User: The target is bacterial large ribosomal subunit protein uL23: MESRKIILKPVVTEASMADMDDKRYTFDVDTRATKTQVKKAIEEIFDVKVVKVNILNVRGKLKRMGRYAGYTKKRRKAIVTLSSDSKEIKLFEE

The starting antibody Fv, numbered sequentially along each chain, is: VH: QVELVQSGAEVKKPGESLKISCKGSGYDFTDYYIGWVRQAPGKGLEWMGEIEPYYGKAEYSPSFQGQVTISADKSISTAYLQWSSLKASDTAMYYCARDNLDYNSADYWGQGTLVTVSS VL: DIALTQPASVSGSPGQSITISCTGTSSDIGGYNEVSWYQQHPGKAPKLMIYEVSNRPSGVSNRFSGSKSGNTASLTISGLQAEDEADYYCSSLGKTGPLTVFGGGTKLTVL

Predicted structure:
């Protein structure tokens, strides 16, 4: 599976930004992505060394649309920890 | 094999505090929510709330909001249910359950912790 | 806003089929496929029998099947056996956030 199909986008929140000081980075990933697939994809895309991947499955939320109700799309997040000697991932382009 | 092991039965008096535990094993603890379910004697199941264990974000059903605290310590794969001041009406069986977000269902359950609160 | 209604009890003889109903609203049962069924024997933890209306987890007998029509979900147990005697709960996700709501439970007696 192509790496850009596994890694969808960076997640930038107050919590994820604080994690970057510890070389932890959060991404939205394909809902079927495994930890191994995420590790390989991040290492290929950013040329970094990944030592740990944590998966966070985010439930859809109930949403009312008139008389209908439905859940928003499930999301899968991966929190990627880099080795101490790895270069950082630059999430903000200049 | 997935397993949820809960702390042992408790006998308490009204006004005392209590913290019961649920330890998950056989899977990556932070990949699933943990829910807490109350079953009063002779009654049905009630979903109390749940926790996302990586960041420790808890959500509560309306009737339990402010009544209990749900927490987790991911370093030891353990979720907690806590009361600051027990009432006799808190007498019940309490289950933890792993909430499988792929199924939107509780696929594995702990053995239960019986809490008895009496004068 | 969420009330999942189940009959208090049902009964059947060994070998028969029985159906347990779970009635909600268009905001839960009627609008979604997020219906689960749990079996609970006395003194035991609940066990997931059906998820997403009609799917069985690994290790659950094909005698258990689920369906839904309108705002009512149904659990059907065919070929009743003595060990099927238990309490059965349906569940759905609730109005706010991903909160589970249970039905009141149905006691199944096998005569």
């Amino acid at each position: 599976m192509e790496s850009r199909k596994i890694i969808l986008k960076p997640v930038v929140t107050e919590a994820s930004m604080a994690d970057m000081d510890d070389k932890r980075y959060t991404f939205d990933v394909d809902t079927r992505a495994t930890k191994t697939q995420v590790k390989k994809a991040i290492e290929e895309i950013f040329d970094v060394k990944v030592v740990k991947v944590n998966i966070l499955n985010v439930r859809g939320k109930l949403k009312r649309m008139g008389r209908y109700a439905g859940y928003t799309k499930k999301r899968r997040k991966a929190i990627v920890t880099l080795s101490s000697d790895s270069k950082e991932i630059k999430l903000f382009e200049e | 094999q997935v397993e949820l092991v809960q702390s042992g039965a408790e006998v308490k008096k009204p006004g005392e505090s209590l913290k019961i535990s649920c330890k998950g094993s056989g899977y990556d603890f932070t990949d699933y929510y943990i829910g807490w379910v109350r079953q009063a004697p002779g009654k049905g199941l009630e979903w109390m709330g749940e926790i996302e264990p990586y960041y420790g974000k808890a959500e509560y059903s309306p009737s339990f909001q402010g009544q209990v605290t749900i927490s987790a310590d991911k370093s030891i794969s353990t979720a907690y249910l806590q009361w600051s001041s027990l009432k006799a009406s808190d007498t019940a069986m309490y289950y933890c359950a792993r909430d499988n977000l792929d199924y939107n269902s509780a696929d594995y359950w702990g053995q239960g912790t019986l809490v008895t609160v009496s004068s | 806003d969420i009330a999942l209604t189940q009959p208090a009890s049902v009964s059947g003889s060994p070998g028969q089929s029985i159906t347990i109903s779970c009635t909600g609203t268009s905001s839960d049962i009627g609008g979604y496929n997020e219906v689960s069924w749990y079996q609970q024997h006395p003194g035991k933890a609940p066990k997931l029998m059906i998820y997403e209306v009609s799917n069985r987890p690994s290790g659950v007998s094909n005698r258990f099947s689920g369906s839904k029509s309108g705002n009512t979900a149904s659990l059907t147990i065919s070929g009743l056996q003595a060990e099927d005697e238990a309490d059965y709960y349906c569940s759905s996700l609730g109005k706010t956030g991903p909160l589970t709501v249970f039905g009141g439970g149905t006691k199944l007696t096998v005569l």

Expert: All structures here are modelled, and every effect on binding is predicted rather than measured.

User: What does heavy p.Tyr55Phe do?

Expert: Heavy Tyr55 rests against target Ala15, Leu56 and Ile79 and hydrogen-bonds to Asp19. The substitution ranks lower. No reliable pose emerges, but losing the hydroxyl that reaches Asp19 is a plausible cause.

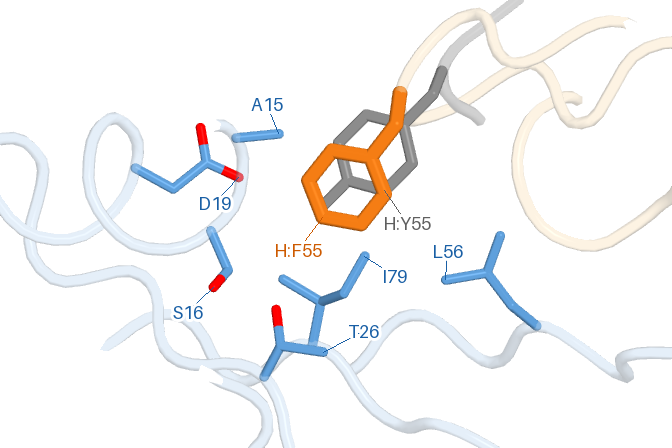
Heavy p.Tyr55Phe, with the old side chain gray, the new one orange, and target residues including Asp19 and Leu56 blue. These views use one predicted model apiece and draw its polar contacts as dashes; the text follows the consensus of the predictions, so the two can differ.

User: What about heavy p.Glu52Tyr, p.Tyr54Leu, p.Asp99Tyr and p.Leu101Val together?

Expert: Heavy Glu52 touches target Leu56, while heavy Tyr54 covers target Asn54, Leu56 and Ile79. Heavy Asp99 pairs with target Arg59, and heavy Leu101 lies along target Asn57 to Arg59. The combination comes out behind in the prediction, with no dependable pose to show which substitution is responsible.

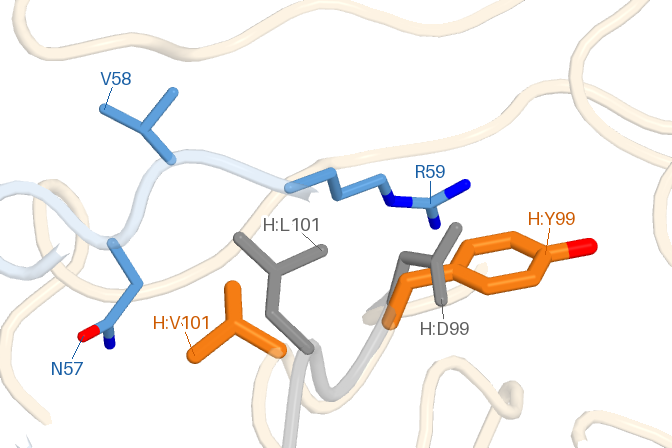
Heavy p.Leu101Val and p.Asp99Tyr, laid onto the earlier pose beside target Asn57, Val58 and Arg59.

User: And heavy p.Tyr33Phe, p.Tyr54Trp, p.Tyr55Phe and p.Asp102Tyr?

Expert: Heavy Tyr33 grazes target Asn57 and Val58, heavy Tyr54 and Tyr55 share target Leu56 and Ile79, and heavy Asp102's backbone bonds to target Lys74. This step is predicted to be deleterious. Its contacts are uncertain, though it includes p.Tyr55Phe, already unfavorable alone.

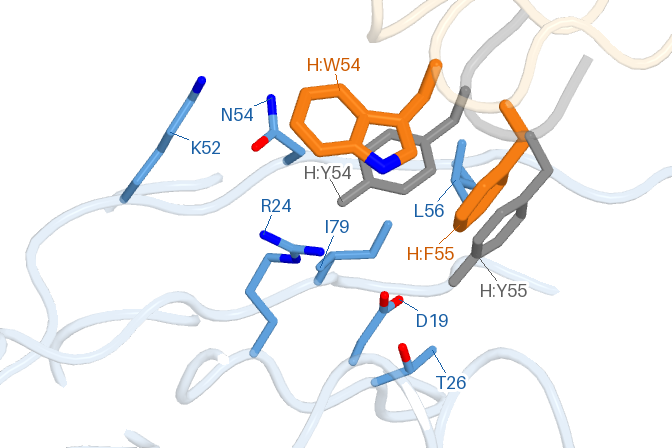
Heavy p.Tyr54Trp and p.Tyr55Phe near target Asp19, Leu56 and Ile79.

User: How does light p.Leu93Phe fare?

Expert: Light Leu93 sits against target Tyr71. The substitution is predicted to be neutral, so the start remains the current lead. Phenylalanine meets the same tyrosine, suggesting that either hydrophobic side chain serves.

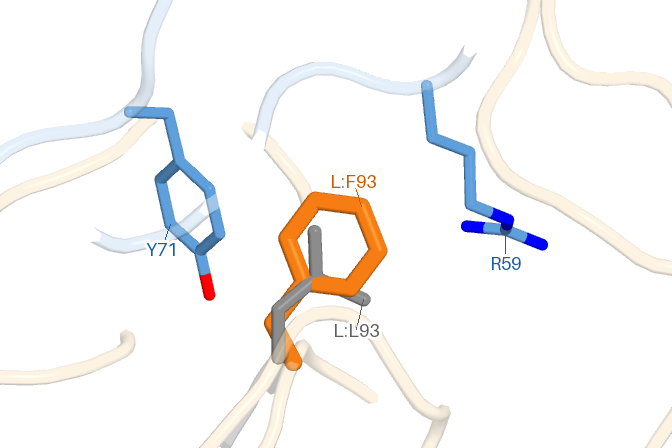
Light p.Leu93Phe with target Arg59 and Tyr71.

User: What about heavy p.Asp99Tyr alone?

Expert: Heavy Asp99, in CDR-H3, forms a salt bridge with target Arg59. The variant ranks higher and becomes the current lead. Tyrosine both hydrogen-bonds to that arginine and lies against it. Heavy Tyr33 and Glu50 also close around it, while heavy Asp102 trades its backbone bond to target Lys74 for a salt bridge with Arg76. Since heavy Glu50 already supplies a countercharge, the arginine may profit more from an aromatic surface than from another acid.

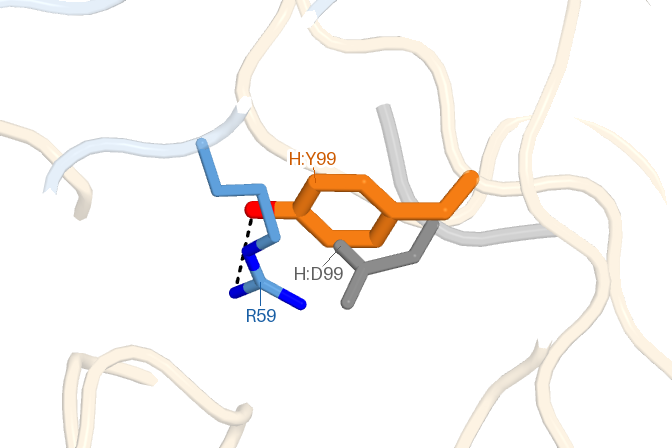
Heavy p.Asp99Tyr beside target Arg59.

User: What follows from heavy p.Asp31Glu and p.Leu101Ile with light p.Tyr32His and p.Gly97Tyr?

Expert: In the current lead, heavy Asp31 engages target Lys35 and Ile55, and heavy Leu101 meets target Asn57 to Arg59 and Lys74. Light Tyr32 and Gly97 hydrogen-bond with target Tyr71. The set comes out ahead in the prediction, and all four substitutions carry forward.

Heavy Glu31 bonds to target Asn57 and pairs with Arg76, while heavy Ile101 covers much the same stretch as leucine. Both light positions lose their hydrogen bonds. Glutamate's longer reach may help, but no substitution can be credited individually.

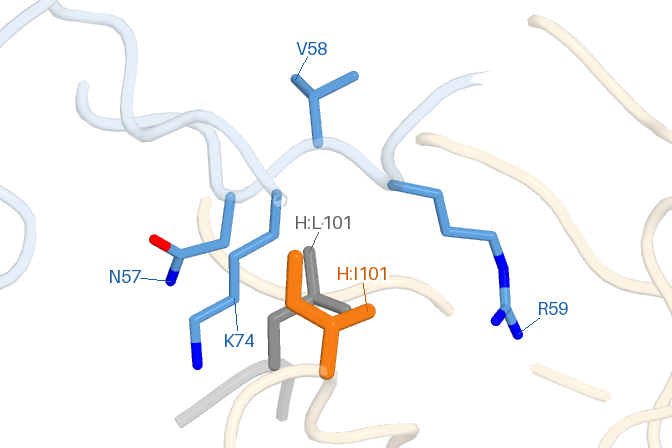
Heavy p.Leu101Ile with target Asn57, Val58, Arg59 and Lys74.

User: What does light p.Lys95Ser do?

Expert: Light Lys95 only brushes target Leu62. The ranking is about the same, and the current lead stays. Serine makes equally faint contact, so this side chain probably contributes little.

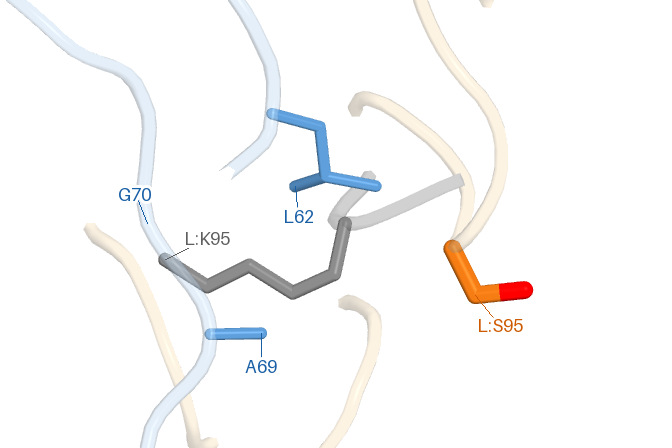
Light p.Lys95Ser near target Leu62, Ala69 and Gly70.

User: And heavy p.Glu50Pro?

Expert: Heavy Glu50, in CDR-H2, forms a salt bridge with target Arg59. This step ranks far lower. Proline finds no stable contact, and heavy Tyr99 stops resting on the arginine. The lost charge pair is a likely cause, though proline could also strain the backbone.

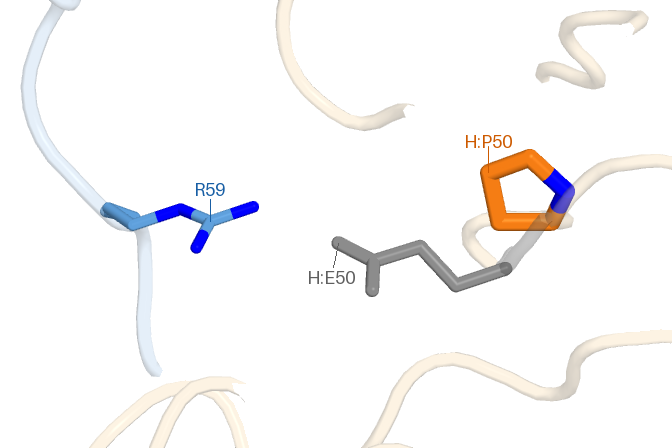
Heavy p.Glu50Pro beside target Arg59.

User: How about heavy p.Tyr55Leu?

Expert: Heavy Tyr55 still spans target Ala15, Leu56 and Ile79 and bonds to Asp19. Leucine comes out behind in the prediction, retaining only the Leu56 contact. Given the phenylalanine result, hydrophobicity alone seems insufficient here.

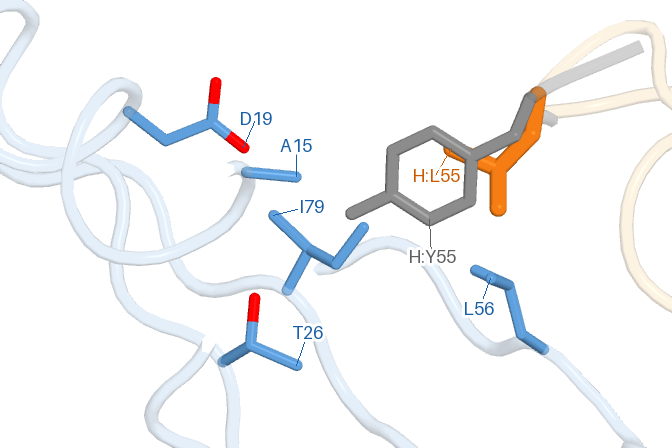
Heavy p.Tyr55Leu among target Ala15, Asp19, Leu56 and Ile79.

User: What happens with heavy p.Glu50Gln?

Expert: This replaces the acid paired with target Arg59 by an amide. It is predicted to be strongly deleterious. Glutamine holds no lasting contact, and heavy Tyr33 loses its grip on the arginine. Because glutamine nearly matches glutamate in size, the negative charge appears to be what matters.

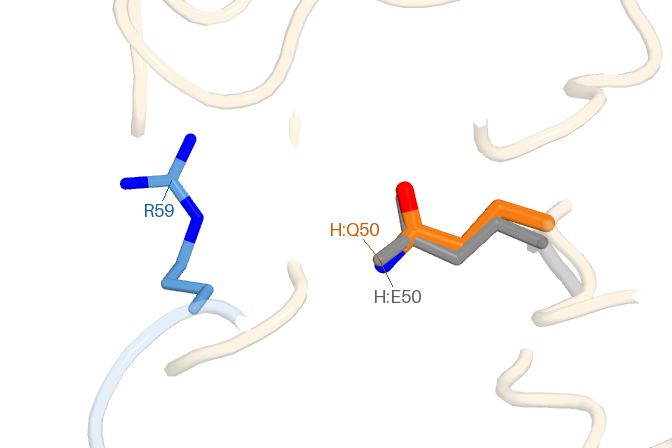
Heavy p.Glu50Gln beside target Arg59.

User: And light p.Tyr97Ile?

Expert: Light Tyr97 skims target Leu62 and Tyr71. The substitution comes out about level and is not kept. Isoleucine makes no persistent contact, suggesting that the ring adds little.

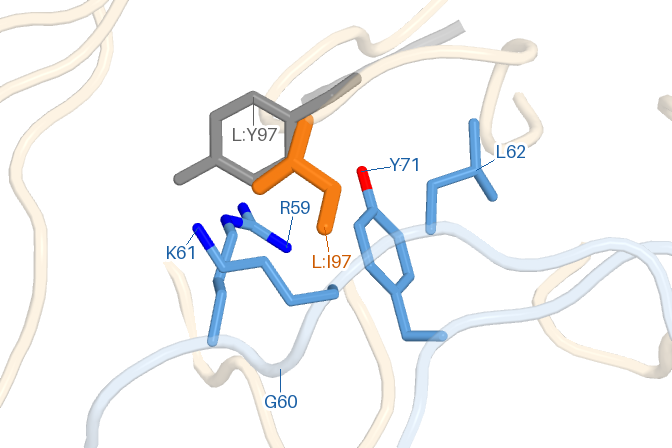
Light p.Tyr97Ile near target Leu62 and Tyr71.

User: What about heavy p.Tyr54Met, p.Tyr55Asn and p.Asp102Glu with light p.Lys95Ile?

Expert: The two heavy tyrosines cover target Leu56 and Ile79, heavy Asp102 now pairs with target Lys74, and light Lys95 grazes target Leu62. The variant falls far behind in the prediction and cannot be placed reliably. Stripping both rings from a hydrophobic patch may explain it, although the effects are not separated.

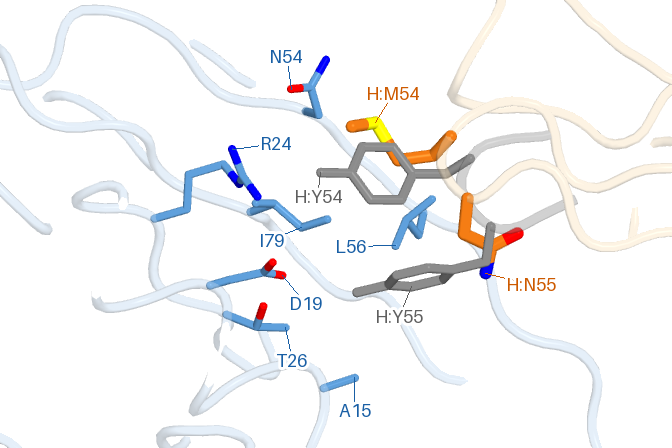
Heavy p.Tyr54Met and p.Tyr55Asn near target Asp19, Leu56 and Ile79.

User: How does heavy p.Glu31Tyr fare?

Expert: Heavy Glu31, in CDR-H1, contacts target Ile55, Asn57 and Arg76. Tyrosine is predicted to be neutral, so glutamate stays. The new residue leans on target Lys35 and Ile55, with backbone bonds to Ile55 and Asn57, perhaps offsetting the lost salt bridge.

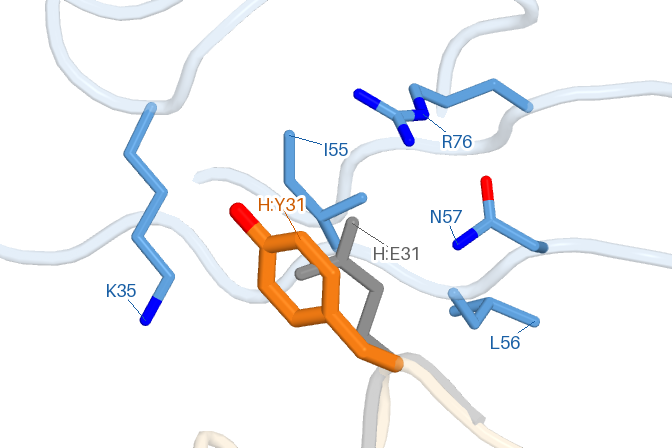
Heavy p.Glu31Tyr with target Lys35, Ile55, Asn57 and Arg76.

User: And heavy p.Tyr33Leu, p.Tyr54Phe, p.Tyr55Leu and p.Ile101Gly?

Expert: Heavy Tyr33 and Ile101 both touch target Arg59, while heavy Tyr54 and Tyr55 cover the patch around target Leu56. The combination ranks lower. The pose shifts, bringing heavy Leu33 to target Leu56, heavy Phe54 to target Asp19, Arg24 and Ile79, and heavy Leu55 to target Ala15 and Ser16. Heavy Gly101 hardly reaches the target. The new contacts apparently fail to replace those of the larger side chains.

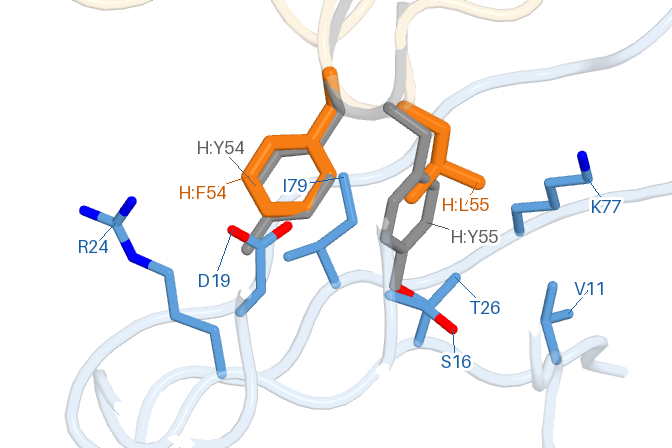
Heavy p.Tyr55Leu and p.Tyr54Phe near target Ser16, Asp19, Arg24 and Ile79, with the old binder laid onto the new pose.

User: What about heavy p.Asp28Ile, p.Glu52Thr, p.Tyr54Gln and p.Asp102Thr?

Expert: Heavy Asp28 and Asp102 pair with target Lys35 and Lys74, respectively. Heavy Glu52 brushes target Leu56, on which heavy Tyr54 rests. This step ranks far lower and yields no trustworthy pose. Removing three acids and a ring plausibly costs both charge pairing and packing.

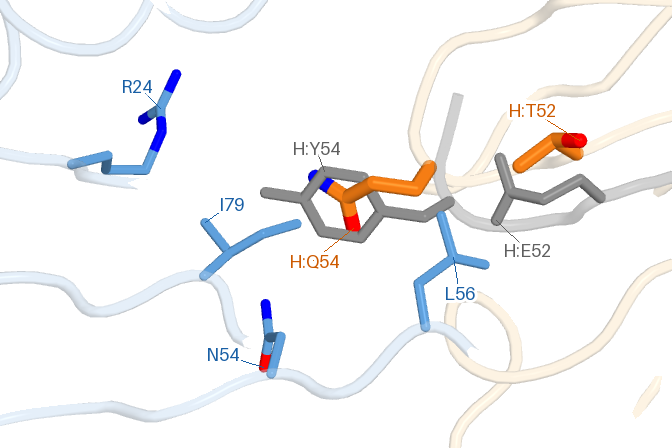
Heavy p.Tyr54Gln and p.Glu52Thr near target Asn54, Leu56 and Ile79.

User: What does heavy p.Tyr54Val do?

Expert: Heavy Tyr54 lies across target Asn54, Leu56 and Ile79. The substitution is predicted to be deleterious. Valine keeps the latter two contacts but misses Asn54, and heavy Tyr55 loses target Ile79. A short, branched side chain probably covers these strands less well.

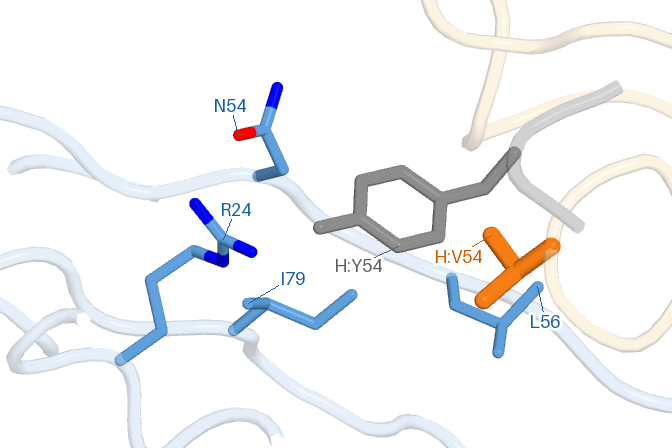
Heavy p.Tyr54Val with target Asn54, Leu56 and Ile79.

User: And light p.Thr96Ser?

Expert: Light Thr96 makes glancing contact with target Leu62. The prediction is essentially unchanged, and the current lead stands. Serine sits just as loosely, so the methyl group seems dispensable.

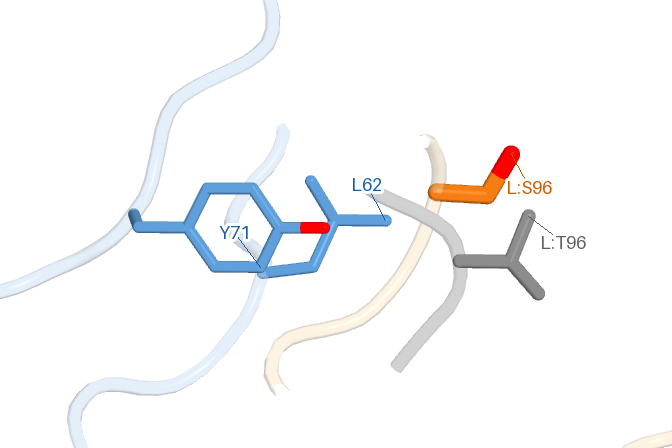
Light p.Thr96Ser near target Leu62 and Tyr71.

User: How about heavy p.Ile101Leu?

Expert: Heavy Ile101 lies against target Asn57, Val58, Arg59 and Lys74. Restoring the starting leucine ranks far higher, making this the current lead. Leucine touches the same residues. Nearby, heavy Thr30 gains a bond to target Ile55's backbone and heavy Tyr33 meets target Val58, while heavy Glu31 loses some bonding to target Asn57. Branching farther from the backbone may fit better, but the contacts do not explain so large a gain.

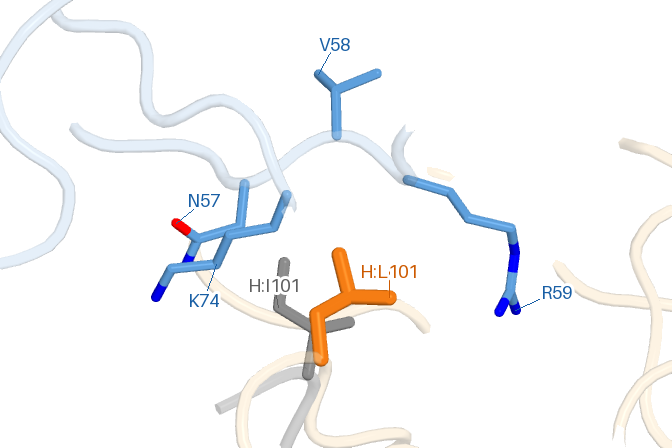
Heavy p.Ile101Leu with target Asn57, Val58, Arg59 and Lys74.

User: Which design is best overall, and what does this target want?

Expert: The current lead ranks far above the start and has a confidently predicted interface. It carries heavy p.Asp31Glu and p.Asp99Tyr with light p.Tyr32His and p.Gly97Tyr: VH: QVELVQSGAEVKKPGESLKISCKGSGYDFTEYYIGWVRQAPGKGLEWMGEIEPYYGKAEYSPSFQGQVTISADKSISTAYLQWSSLKASDTAMYYCARYNLDYNSADYWGQGTLVTVSS VL: DIALTQPASVSGSPGQSITISCTGTSSDIGGHNEVSWYQQHPGKAPKLMIYEVSNRPSGVSNRFSGSKSGNTASLTISGLQAEDEADYYCSSLGKTYPLTVFGGGTKLTVL

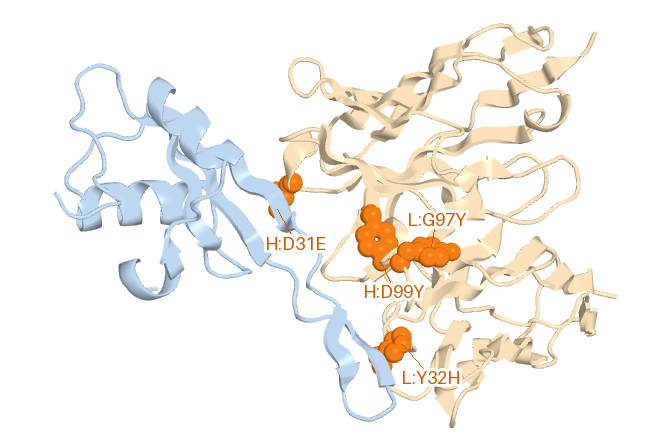
The final complex, with the target pale blue, the binder pale orange, and side chains that differ from the start as orange spheres.

The predictions favor surrounding target Arg59 with a negative charge from heavy Glu50 and packing from heavy Tyr99 and Leu101. Heavy Tyr33 joins them, though it is never varied alone. They also favor heavy Tyr54 over target Leu56 and Ile79, and heavy Tyr55 with its hydroxyl toward target Asp19. Acids at heavy 28 and 102 meet target lysines, although their individual value is untested.

Heavy 31 accepts glutamate or tyrosine, and light 93, 95, 96 and 97 tolerate the single substitutions tried. For predicted binding, avoid removing the charge at heavy 50, shrinking either CDR-H2 tyrosine, or putting isoleucine in place of leucine at heavy 101.